Substitutions in a minibinder against a HEPN domain protein

The target was a HEPN domain-containing protein from Gammaproteobacteria.

Target sequence: MAKNEVIINSGLHKIASAQAIALANQAKNIHLNIGDDPQVHDVLAFLVTAGLSIELYFKALMIVGRSGRVTKGHQLKKLYDEFPDFLKESLLKEYQTQQADIELPIQVFALIQRSEQPSSPDSQKTFSNFNTFDTAIESINNIFTRSRYFFEEVNQSDYSYIEYPVGQIKAVIFALDATYNAFLANAFMNKEPQ

Starting binder sequence: KVNLDDEEDLEVIEKLSDEDWAEFNKIFEEYLSDFLANFFAKLKKGTDKDKPKDKGKAFKKVIDAFEDKFDTSFLEVLLEFLEKKKKK

Structure prediction before any mutation:
Amino acid sequence: MAKNEVIINSGLHKIASAQAIALANQAKNIHLNIGDDPQVHDVLAFLVTAGLSIELYFKALMIVGRSGRVTKGHQLKKLYDEFPDFLKESLLKEYQTQQADIELPIQVFALIQRSEQPSSPDSQKTFSNFNTFDTAIESINNIFTRSRYFFEEVNQSDYSYIEYPVGQIKAVIFALDATYNAFLANAFMNKEPQ
Amino acid sequence: KVNLDDEEDLEVIEKLSDEDWAEFNKIFEEYLSDFLANFFAKLKKGTDKDKPKDKGKAFKKVIDAFEDKFDTSFLEVLLEFLEKKKKK
């Protein structure tokens, strides 16, 4: 537990948020440029970019909400579990304002060249159980993990596809940004509310 | 590995105004655009491989290199910006 944390100066939350915001804007641009005919490399670019943004938002929120204590690692669910309840409550509230985005279909793409794939995989598949921030993070973390291992399972892979959860990721990033901005005035945890 | 443990750098960061951060964000977003264009081009080049296994190896290599380079590049841009603000 202690080996997985660092203490970061509380003023450094803007460094993490600046990175997170820039990456979120780029992920949005990638999505907008993908259009109607996404390729595997486009989806990978989106997932890596959005994933880094989410991790950096988590780090910024940890600096703000945990007196500079930041948990190391890339496992989003484990990072989320370390948040104090007031951050978790804000994330849930803000995430649920994005209901329309949460219910967007998750597109599914093959890892093989498009011309060699079935033309209609489960592209209309949805995750009916991601109506909370916690379940969305768990689902997205699984998608990020699968996308990094796809190259190792060529011949036996029932996992010959990559998921493109745009609505889920947009709602998560919205909730992270909204929560961060809502608590920006309280960024210095040495100020005592009475 | 650039380190932000320097007390002088931390003091400058704590004094940066909202306008200073907006200036930094503009500089960094332009710099990041070049990194992402290169990253995207390298990912697309991975699709030139014939076998799915070779595509996967190429993608992983590009993703790993991008993630490693991103932290270094961010810190370089930030430290250069901080030096400009230390001019007084």
């Amino acid at each position: 537990m202690a080996k997985n944390e660092v203490i970061i100066n509380s003023g450094l939350h803007k460094i993490a948020s600046a990175q997170a915001i820039a990456l979120a804007n780029q992920a949005k641009n990638i999505h907008l440029n993908i259009g109607d005919d996404p390729q595997v490399h486009d989806v990978l670019a989106f997932l890596v970019t959005a994933g880094l943004s989410i991790e950096l938002y988590f780090k910024a929120l940890m600096i703000v909400g945990r007196s500079g204590r930041v948990t190391k690692g890339h496992q989003l669910k484990k990072l989320y579990d370390e948040f104090p309840d007031f951050l978790k409550e804000s994330l849930l509230k803000e995430y649920q304002t994005q209901q329309a985005d949460i219910e967007l279909p998750i597109q599914v793409f093959a890892l093989i060249q498009r011309s060699e794939q079935p033309s209609s995989p489960d592209s209309q598949k949805t995750f009916s159980n991601f109506n909370t921030f916690d379940t969305a993070i768990e689902s997205i973390n699984n998608i990020f993990t699968r996308s990094r291992y796809f190259f190792e399972e060529v011949n036996q892979s029932d996992y010959s596809y990559i998921e493109y959860p745009v609505g889920q990721i947009k709602a998560v990033i919205f909730a992270l940004d909204a929560t961060y901005n809502a608590f920006l005035a309280n960024a210095f945890m040495n100020k005592e509310p009475q | 590995k650039v380190n932000l443990d320097d007390e002088e750098d931390l003091e400058v960061i704590e004094k940066l105004s909202d306008e200073d951060w907006a200036e930094f964000n503009k500089i960094f977003e332009e710099y990041l655009s070049d990194f992402l264009a290169n990253f995207f081009a390298k990912l697309k080049k991975g699709t030139d491989k014939d076998k799915p296994k070779d595509k996967g190896k190429a993608f992983k290599k590009v993703i790993d290199a991008f993630e490693d380079k991103f932290d270094t590049s961010f810190l370089e841009v930030l430290l250069e910006f901080l030096e400009k603000k230390k001019k007084k």

All structures and changes in binding described here were computational predictions, and none was checked by experiment.

1. Changing the binder's threonine 47 to isoleucine and phenylalanine 59 to alanine was predicted to be damaging. In helix 2, Ile47 lay against target His41 just as threonine had. In helix 3, Ala59 touched target Phe151 but gave up the ring's contact with target Leu44. Losing that hydrophobic bulk was the likelier cost, although neither substitution was tried alone. The starting design remained the template.

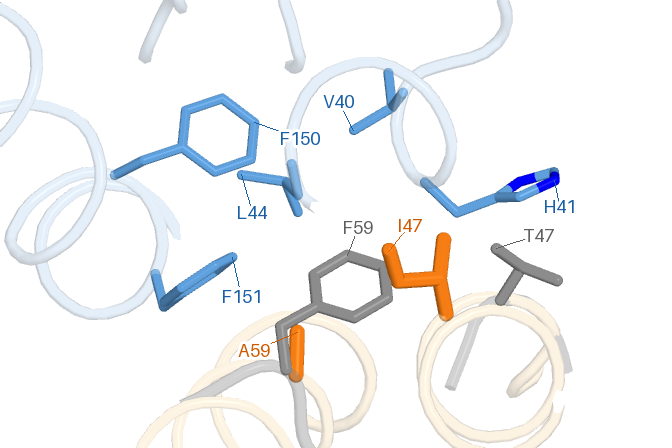
Phenylalanine 59 to alanine and threonine 47 to isoleucine near target His41, Leu44 and Phe151, with old side chains gray, new ones orange and target residues blue. The close-ups each come from a single predicted structure, whose polar contacts are dashed; the text counts only contacts that most of the models share.

2. Lysine 44 to leucine, proline 52 to aspartate, glutamate 67 to methionine and phenylalanine 74 to methionine were together predicted to be tolerated, with no clear change. Leu44 stayed on target His41, and Asp52 reached target Leu111 and Phe151. Met67 traded a salt bridge with target Arg148 for contact with target Leu52 and His74, while Met74 left target Ile15 and only grazed Gln19. Gains and losses may have cancelled, and the template was kept.

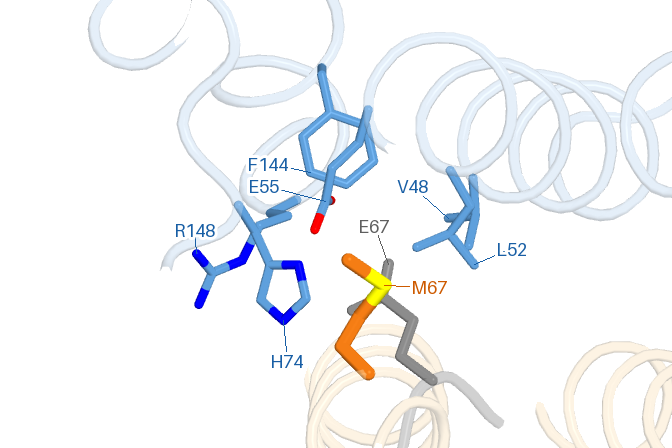
Glutamate 67 to methionine, with target Leu52, His74 and Arg148.

3. Asparagine 25 to leucine with phenylalanine 40 to tyrosine, both in helix 2, was predicted to be advantageous. The asparagine had scarcely reached target Ala18, whereas leucine covered Ala18, Ile21 and Ala22, a nonpolar patch suited to an aliphatic side chain. Tyr40 retained the ring's contacts with target His41, Asp42 and Ala45 and added a hydrogen bond to Asp42. Binder Leu36 also gained target Thr49. Either substitution could have helped, and both entered the template.

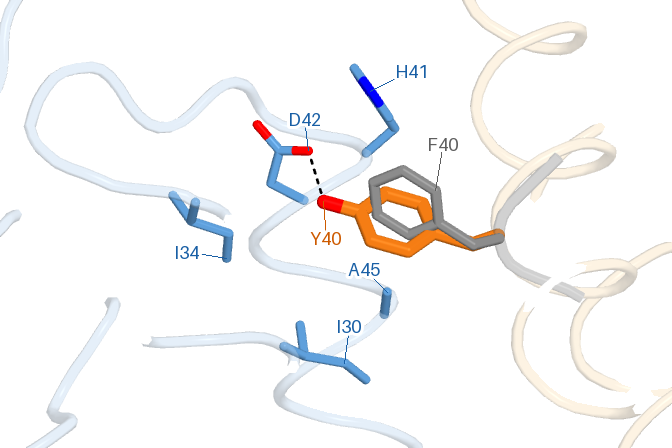
Phenylalanine 40 to tyrosine, with target His41, Asp42 and Ala45.

4. The next step combined phenylalanine 24 to tyrosine, proline 52 to valine, phenylalanine 59 to tyrosine and phenylalanine 66 to leucine, and was predicted to be damaging. Tyr59 added a hydrogen bond to the backbone of target Ser147, and Val52 spread onto target Leu111, Val154 and Asn155. However, Tyr24 exchanged packing against target Ala18 for a hydrogen bond to Gln19, and the smaller Leu66 lost target Leu52. The new polar bonds perhaps failed to repay the lost nonpolar contact.

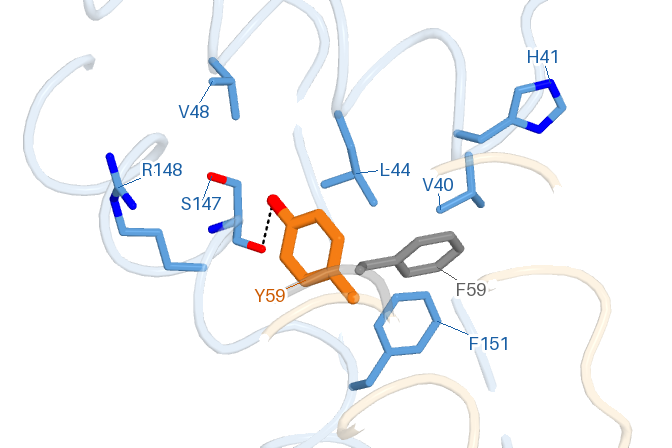
Phenylalanine 59 to tyrosine, with target Leu44, Ser147, Arg148 and Phe151.

5. Leucine 32 to valine, lysine 53 to histidine, isoleucine 63 to tyrosine and phenylalanine 74 to glutamate were predicted to be severely damaging. No reliable complex emerged, so only the old contacts offered clues. Leu32 had rested on target Ala22, Leu23 and Gln26, Ile63 on Val48 and Arg148, and Phe74 on Ile15 and Gln19. Shortening the first, enlarging the second or charging the third could each have spoiled the fit.

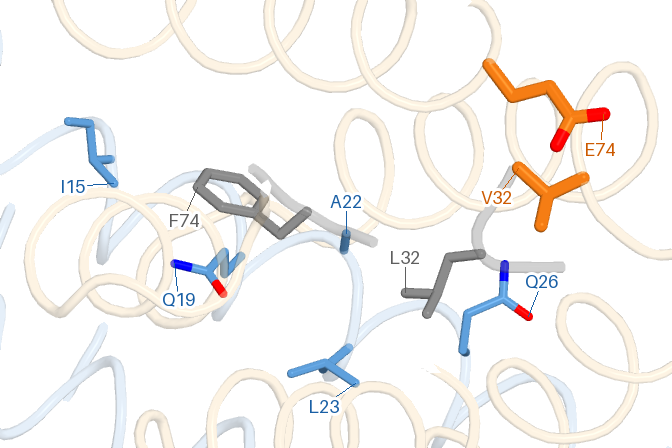
Leucine 32 to valine and phenylalanine 74 to glutamate, laid onto the template's pose, with target Ile15, Gln19, Ala22 and Leu23.

6. For leucine 4 to lysine, aspartate 18 to phenylalanine, leucine 43 to phenylalanine and phenylalanine 59 to arginine, the predicted effect was severely damaging, and the binder could not be placed with confidence. Removing Asp18 ruled out its salt bridge with target Lys14. Leu43 and Phe59 had both leaned on target Leu44, a hydrophobic spot that may have accepted extra bulk or a positive charge poorly.

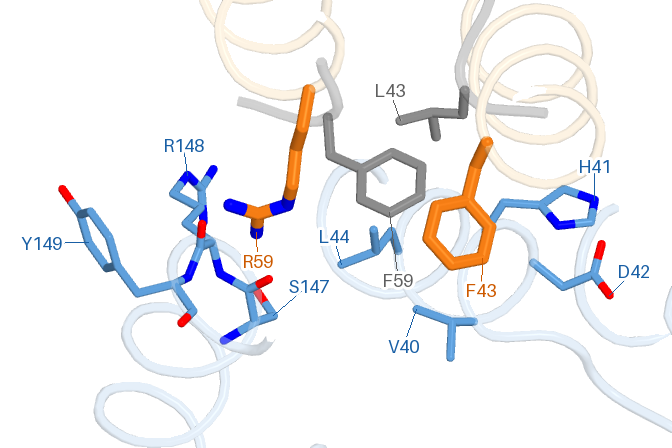
Phenylalanine 59 to arginine and leucine 43 to phenylalanine, laid onto the template's pose, with target His41, Leu44 and Arg148.

7. Leucine 43 to tyrosine, glutamate 67 to glutamine, phenylalanine 74 to tryptophan and leucine 78 to phenylalanine were also predicted to be severely damaging, leaving the binding mode uncertain. Glutamine lacked the charge that had paired with target Arg148, but step 2 had tolerated that loss. Crowding seemed more plausible, since larger rings arrived at position 43, beside target Leu44 and Ala45, and at positions 74 and 78, beside target Ile15.

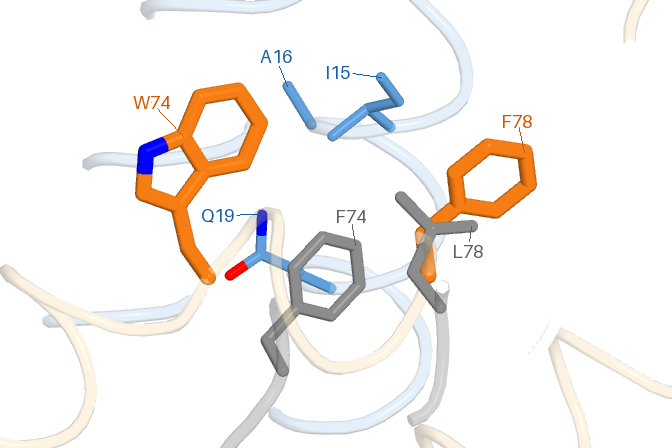
Phenylalanine 74 to tryptophan and leucine 78 to phenylalanine, laid onto the template's pose, with target Ile15 and Gln19.

8. Leucine 10 to glycine, glutamate 14 to alanine, leucine 25 to phenylalanine and lysine 53 to alanine made a variant whose changes were predicted to be damaging. In helix 1, Gly10 and Ala14 lost their predecessors' contacts with target Leu12 and Asn9, and glycine may also have loosened the helix. Phe25 kept target Ala18 and Ala22 but missed Ile21, suggesting that a flat ring matched this patch less well than leucine.

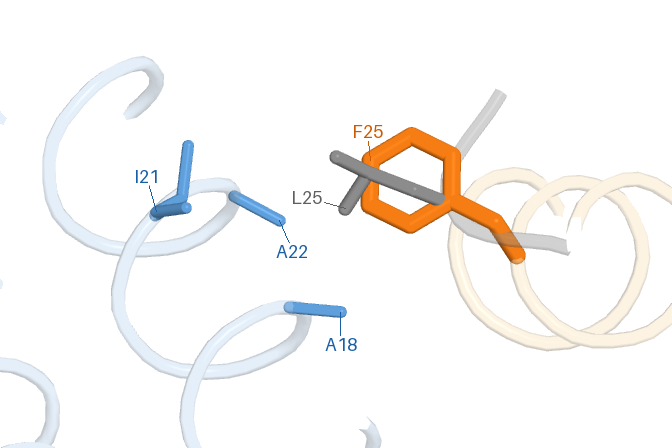
Leucine 25 to phenylalanine, with target Ala18, Ile21 and Ala22.

9. Taken together, glutamate 29 to alanine, lysine 44 to methionine, lysine 55 to tyrosine and phenylalanine 70 to tyrosine were predicted to be highly damaging. The model gave no trustworthy arrangement. Alanine could not make the side-chain hydrogen bond open to Glu29 at target Asn25, and Tyr70 brought a hydroxyl to a largely nonpolar site by target Leu23 and Leu56. Tyr55 also put a ring where lysine had met target Phe151. The cause remained unresolved.

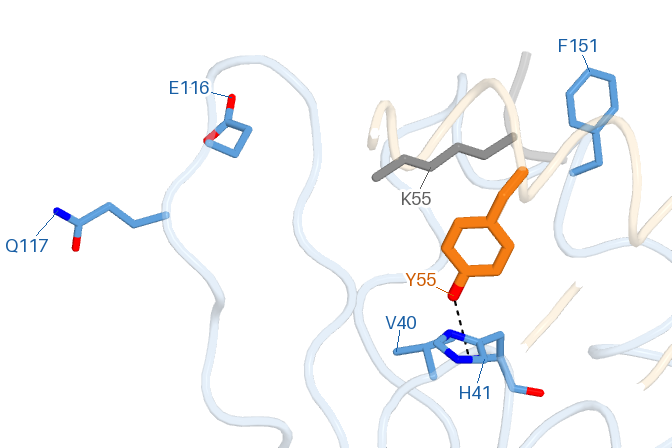
Lysine 55 to tyrosine, with target His41, Glu116 and Phe151.

10. Lysine 57 to glutamate with phenylalanine 74 to valine was predicted to be damaging. Lys57 had brushed target Glu152, which a glutamate might repel, and Glu57 made no lasting contact. The short Val74 kept target Gln19 but lost Ile15. Binder Phe24 and Leu25 also slipped off target Ala18 and Ile21, respectively, so the disturbance seemed to extend along that target helix.

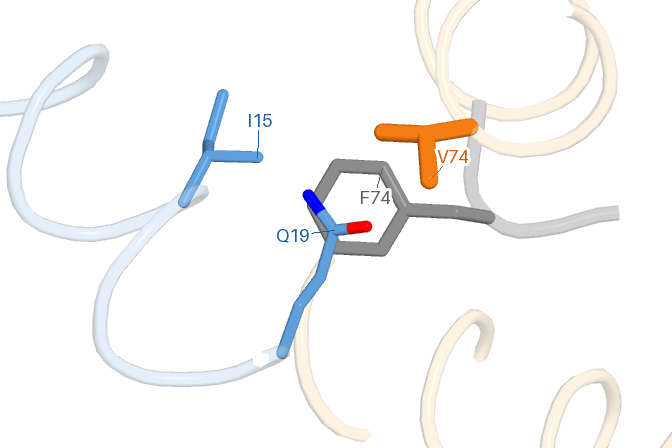
Phenylalanine 74 to valine, with target Ile15 and Gln19.

11. Leucine 36 to arginine, lysine 55 to tyrosine, glycine 56 to arginine and leucine 78 to valine were predicted to be severely damaging, with no dependable docking. Leu36 had sat against target Gln26 and Thr49, and Gly56 close to target Phe151 and Glu152. Neither site may have had room for a long, charged side chain. Val78 also offered less reach toward target Ile15.

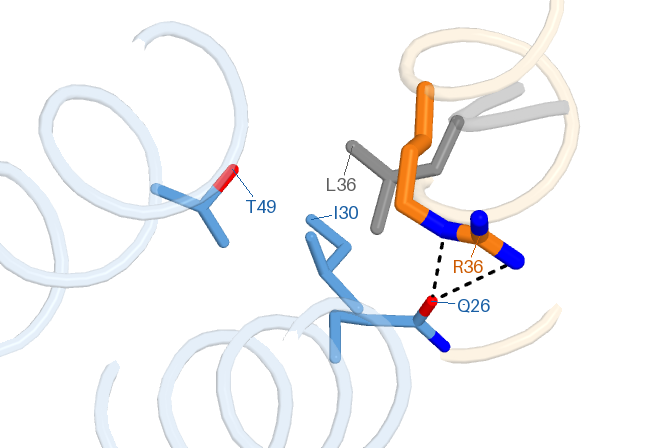
Leucine 36 to arginine, with target Gln26, Ile30 and Thr49.

12. The pairing of glutamate 14 to valine and phenylalanine 74 to tryptophan was predicted to be damaging. Position 14 moved from target Asn9 to Ser10. Trp74 touched target Ile15 and Gln19 as phenylalanine had, while binder Phe70 lost Gln19. The larger ring may have nudged its neighbor, or valine may have suited helix 1 poorly, but the contacts did not settle this.

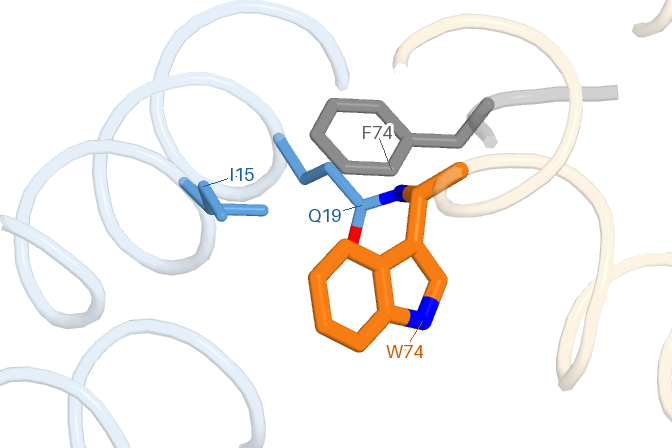
Phenylalanine 74 to tryptophan, with target Ile15 and Gln19.

13. Tryptophan 21 to isoleucine, leucine 32 to histidine, phenylalanine 66 to asparagine and phenylalanine 70 to serine were predicted to be profoundly damaging. No credible complex was obtained. Trp21 had covered target Lys14 and Ile15, Leu32 and Phe70 had shared target Leu23, and Phe66 had covered target Val48 and Leu52. Smaller or more polar replacements probably dismantled much of the hydrophobic face.

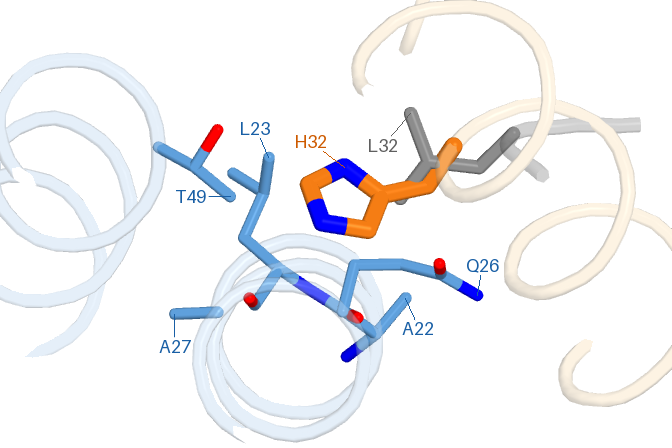
Leucine 32 to histidine, laid onto the template's pose, with target Ala22, Leu23 and Gln26.

14. Within helix 2, tryptophan 21 to lysine, glutamate 29 to valine, serine 33 to threonine and lysine 44 to glutamine were predicted to be severely damaging. The binder shifted on the target. Lys21 only skimmed target Ile15, Val29 lost target Ala22 and the hydrogen bond to Asn25, and Gln44 drew back from target His41. Replacing a broad indole with a positive charge near target Lys14 was a plausible contributor.

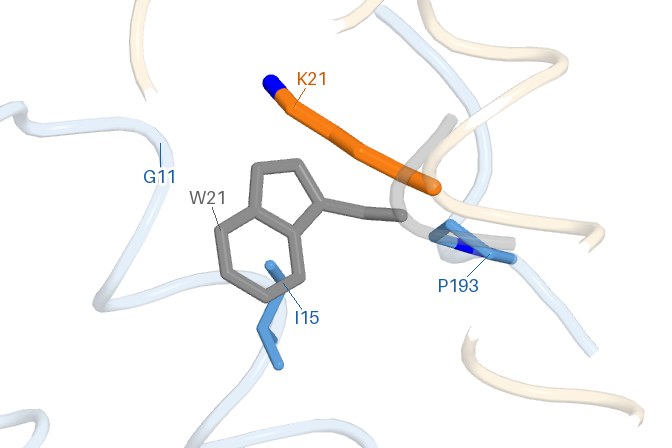
Tryptophan 21 to lysine, with the old binder laid onto the new pose, near target Gly11 and Ile15.

15. Leucine 10 to methionine, leucine 25 to methionine, phenylalanine 74 to leucine and leucine 78 to glutamine were predicted to be damaging. Met25 preserved the contacts with target Ala18, Ile21 and Ala22. Leu74 lost target Ile15, leaving the polar Gln78 against that residue, and binder Pro52 and Lys55 left target Phe151. Poorer coverage of these nonpolar groups may have outweighed a new salt bridge between Lys55 and target Glu116.

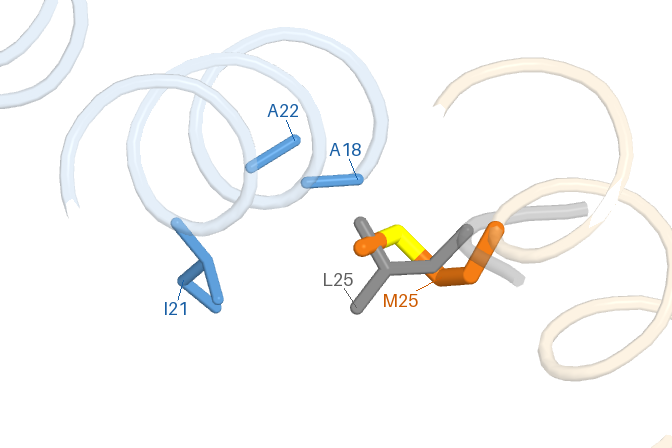
Leucine 25 to methionine, with target Ala18, Ile21 and Ala22.

16. Phenylalanine 39 to tyrosine with leucine 43 to isoleucine was predicted to be severely damaging, though both were chemically conservative. Phe39 had fitted against target Ala45 and Val48, whereas Tyr39 held no steady contact. Ile43 kept target Ala45 but exchanged Leu44 for His41. This surface apparently demanded a precise shape, with little allowance for an added hydroxyl or a relocated branch.

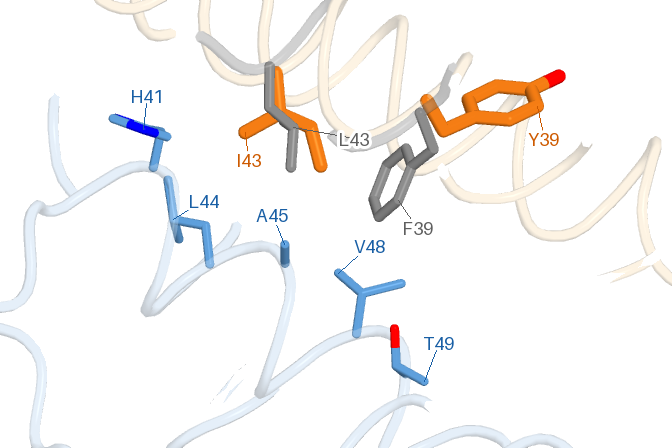
Leucine 43 to isoleucine and phenylalanine 39 to tyrosine, with target Leu44, Ala45 and Val48.

17. Glutamate 29 to glutamine, tyrosine 40 to isoleucine, glycine 56 to alanine and lysine 60 to aspartate were predicted to be advantageous. Gln29 lay against target Ala22 and Asn25, with a backbone hydrogen bond to Gln26 replacing the bond to Asn25. Ile40 left target His41 and Asp42 to sit on Ile30 and Ala45, so the tyrosine's hydrogen bond appeared dispensable. Ala56 met target Phe151 and Glu152 more fully than glycine had and may have steadied helix 3. Asp60 left target Tyr149 and brought a complementary charge near Arg148. No single substitution could take the credit, and all entered the template.

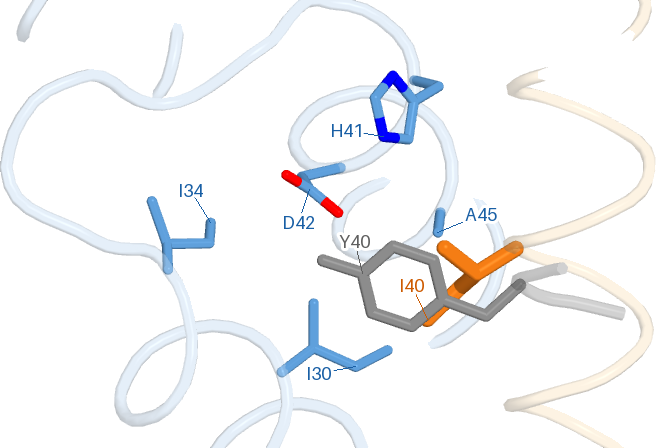
Tyrosine 40 to isoleucine, with target Ile30, His41, Asp42 and Ala45.

18. Leucine 32 to isoleucine with phenylalanine 59 to proline was predicted to be severely damaging. Ile32 kept target Gln26 but lost Ala22 and Leu23, probably because its branch lay closer to the backbone. Pro59 kept target Phe151 but lost Leu44 and, lacking an amide hydrogen, may have distorted helix 3. The template stood.

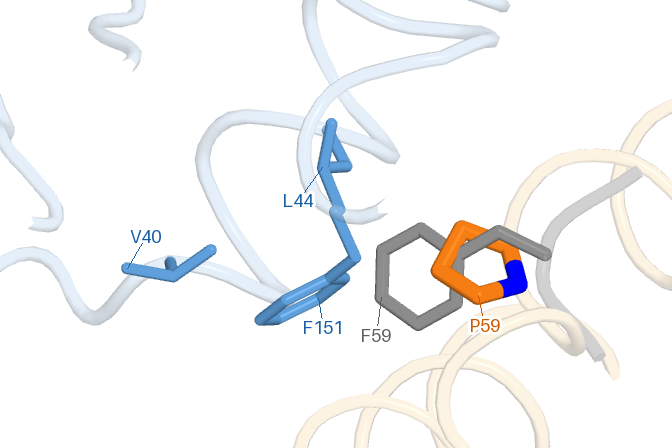
Phenylalanine 59 to proline, with target Val40, Leu44 and Phe151.

The best design came from step 17 and also carried Leu25 from step 3. It was predicted to bind far better than the starting design, with a confidently modelled interface.

Final binder sequence: KVNLDDEEDLEVIEKLSDEDWAEFLKIFQEYLSDFLANFIAKLKKGTDKDKPKDKAKAFDKVIDAFEDKFDTSFLEVLLEFLEKKKKK

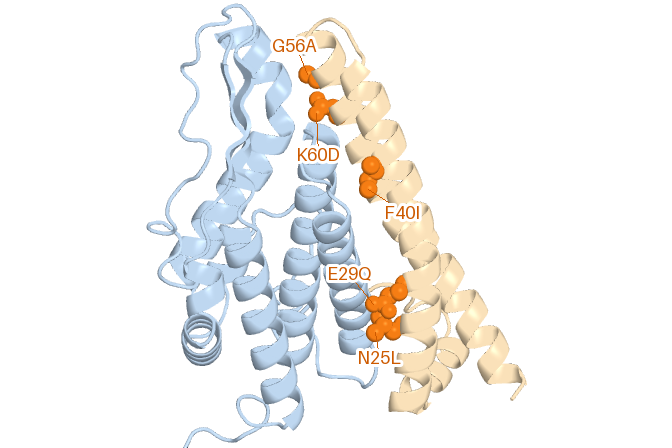
The final complex, with the target pale blue, the binder pale orange and side chains that differ from the start as orange spheres.

The predictions favored a closely fitted hydrophobic face on binder helices 2 and 3, although grouped substitutions left individual preferences as inferences. Along the target's Lys14 to Gln26 stretch, they favored aromatic rings at binder positions 21, 24, 28, 70 and 74 and leucines at 25, 32, 36 and 78. Against target Leu44, Ala45, Val48 and Leu52, they favored Phe39, Leu43, Phe59, Ile63 and Phe66. Binder Ile40 suited target Ile30 and Ala45, and the small Ala56 suited target Phe151. Polar support came from binder Gln29 and from salt bridges joining binder Asp18 to target Lys14 and binder Asp64 to target Arg148.

The predictions argued against shrinking or charging the central hydrophobic residues, enlarging Leu43, or putting proline at 59. Even the sets that swapped leucine for isoleucine at 32 or 43, or added a hydroxyl at 39, fared badly. The gains came with sets that filled lightly used positions while leaving that central packing in place.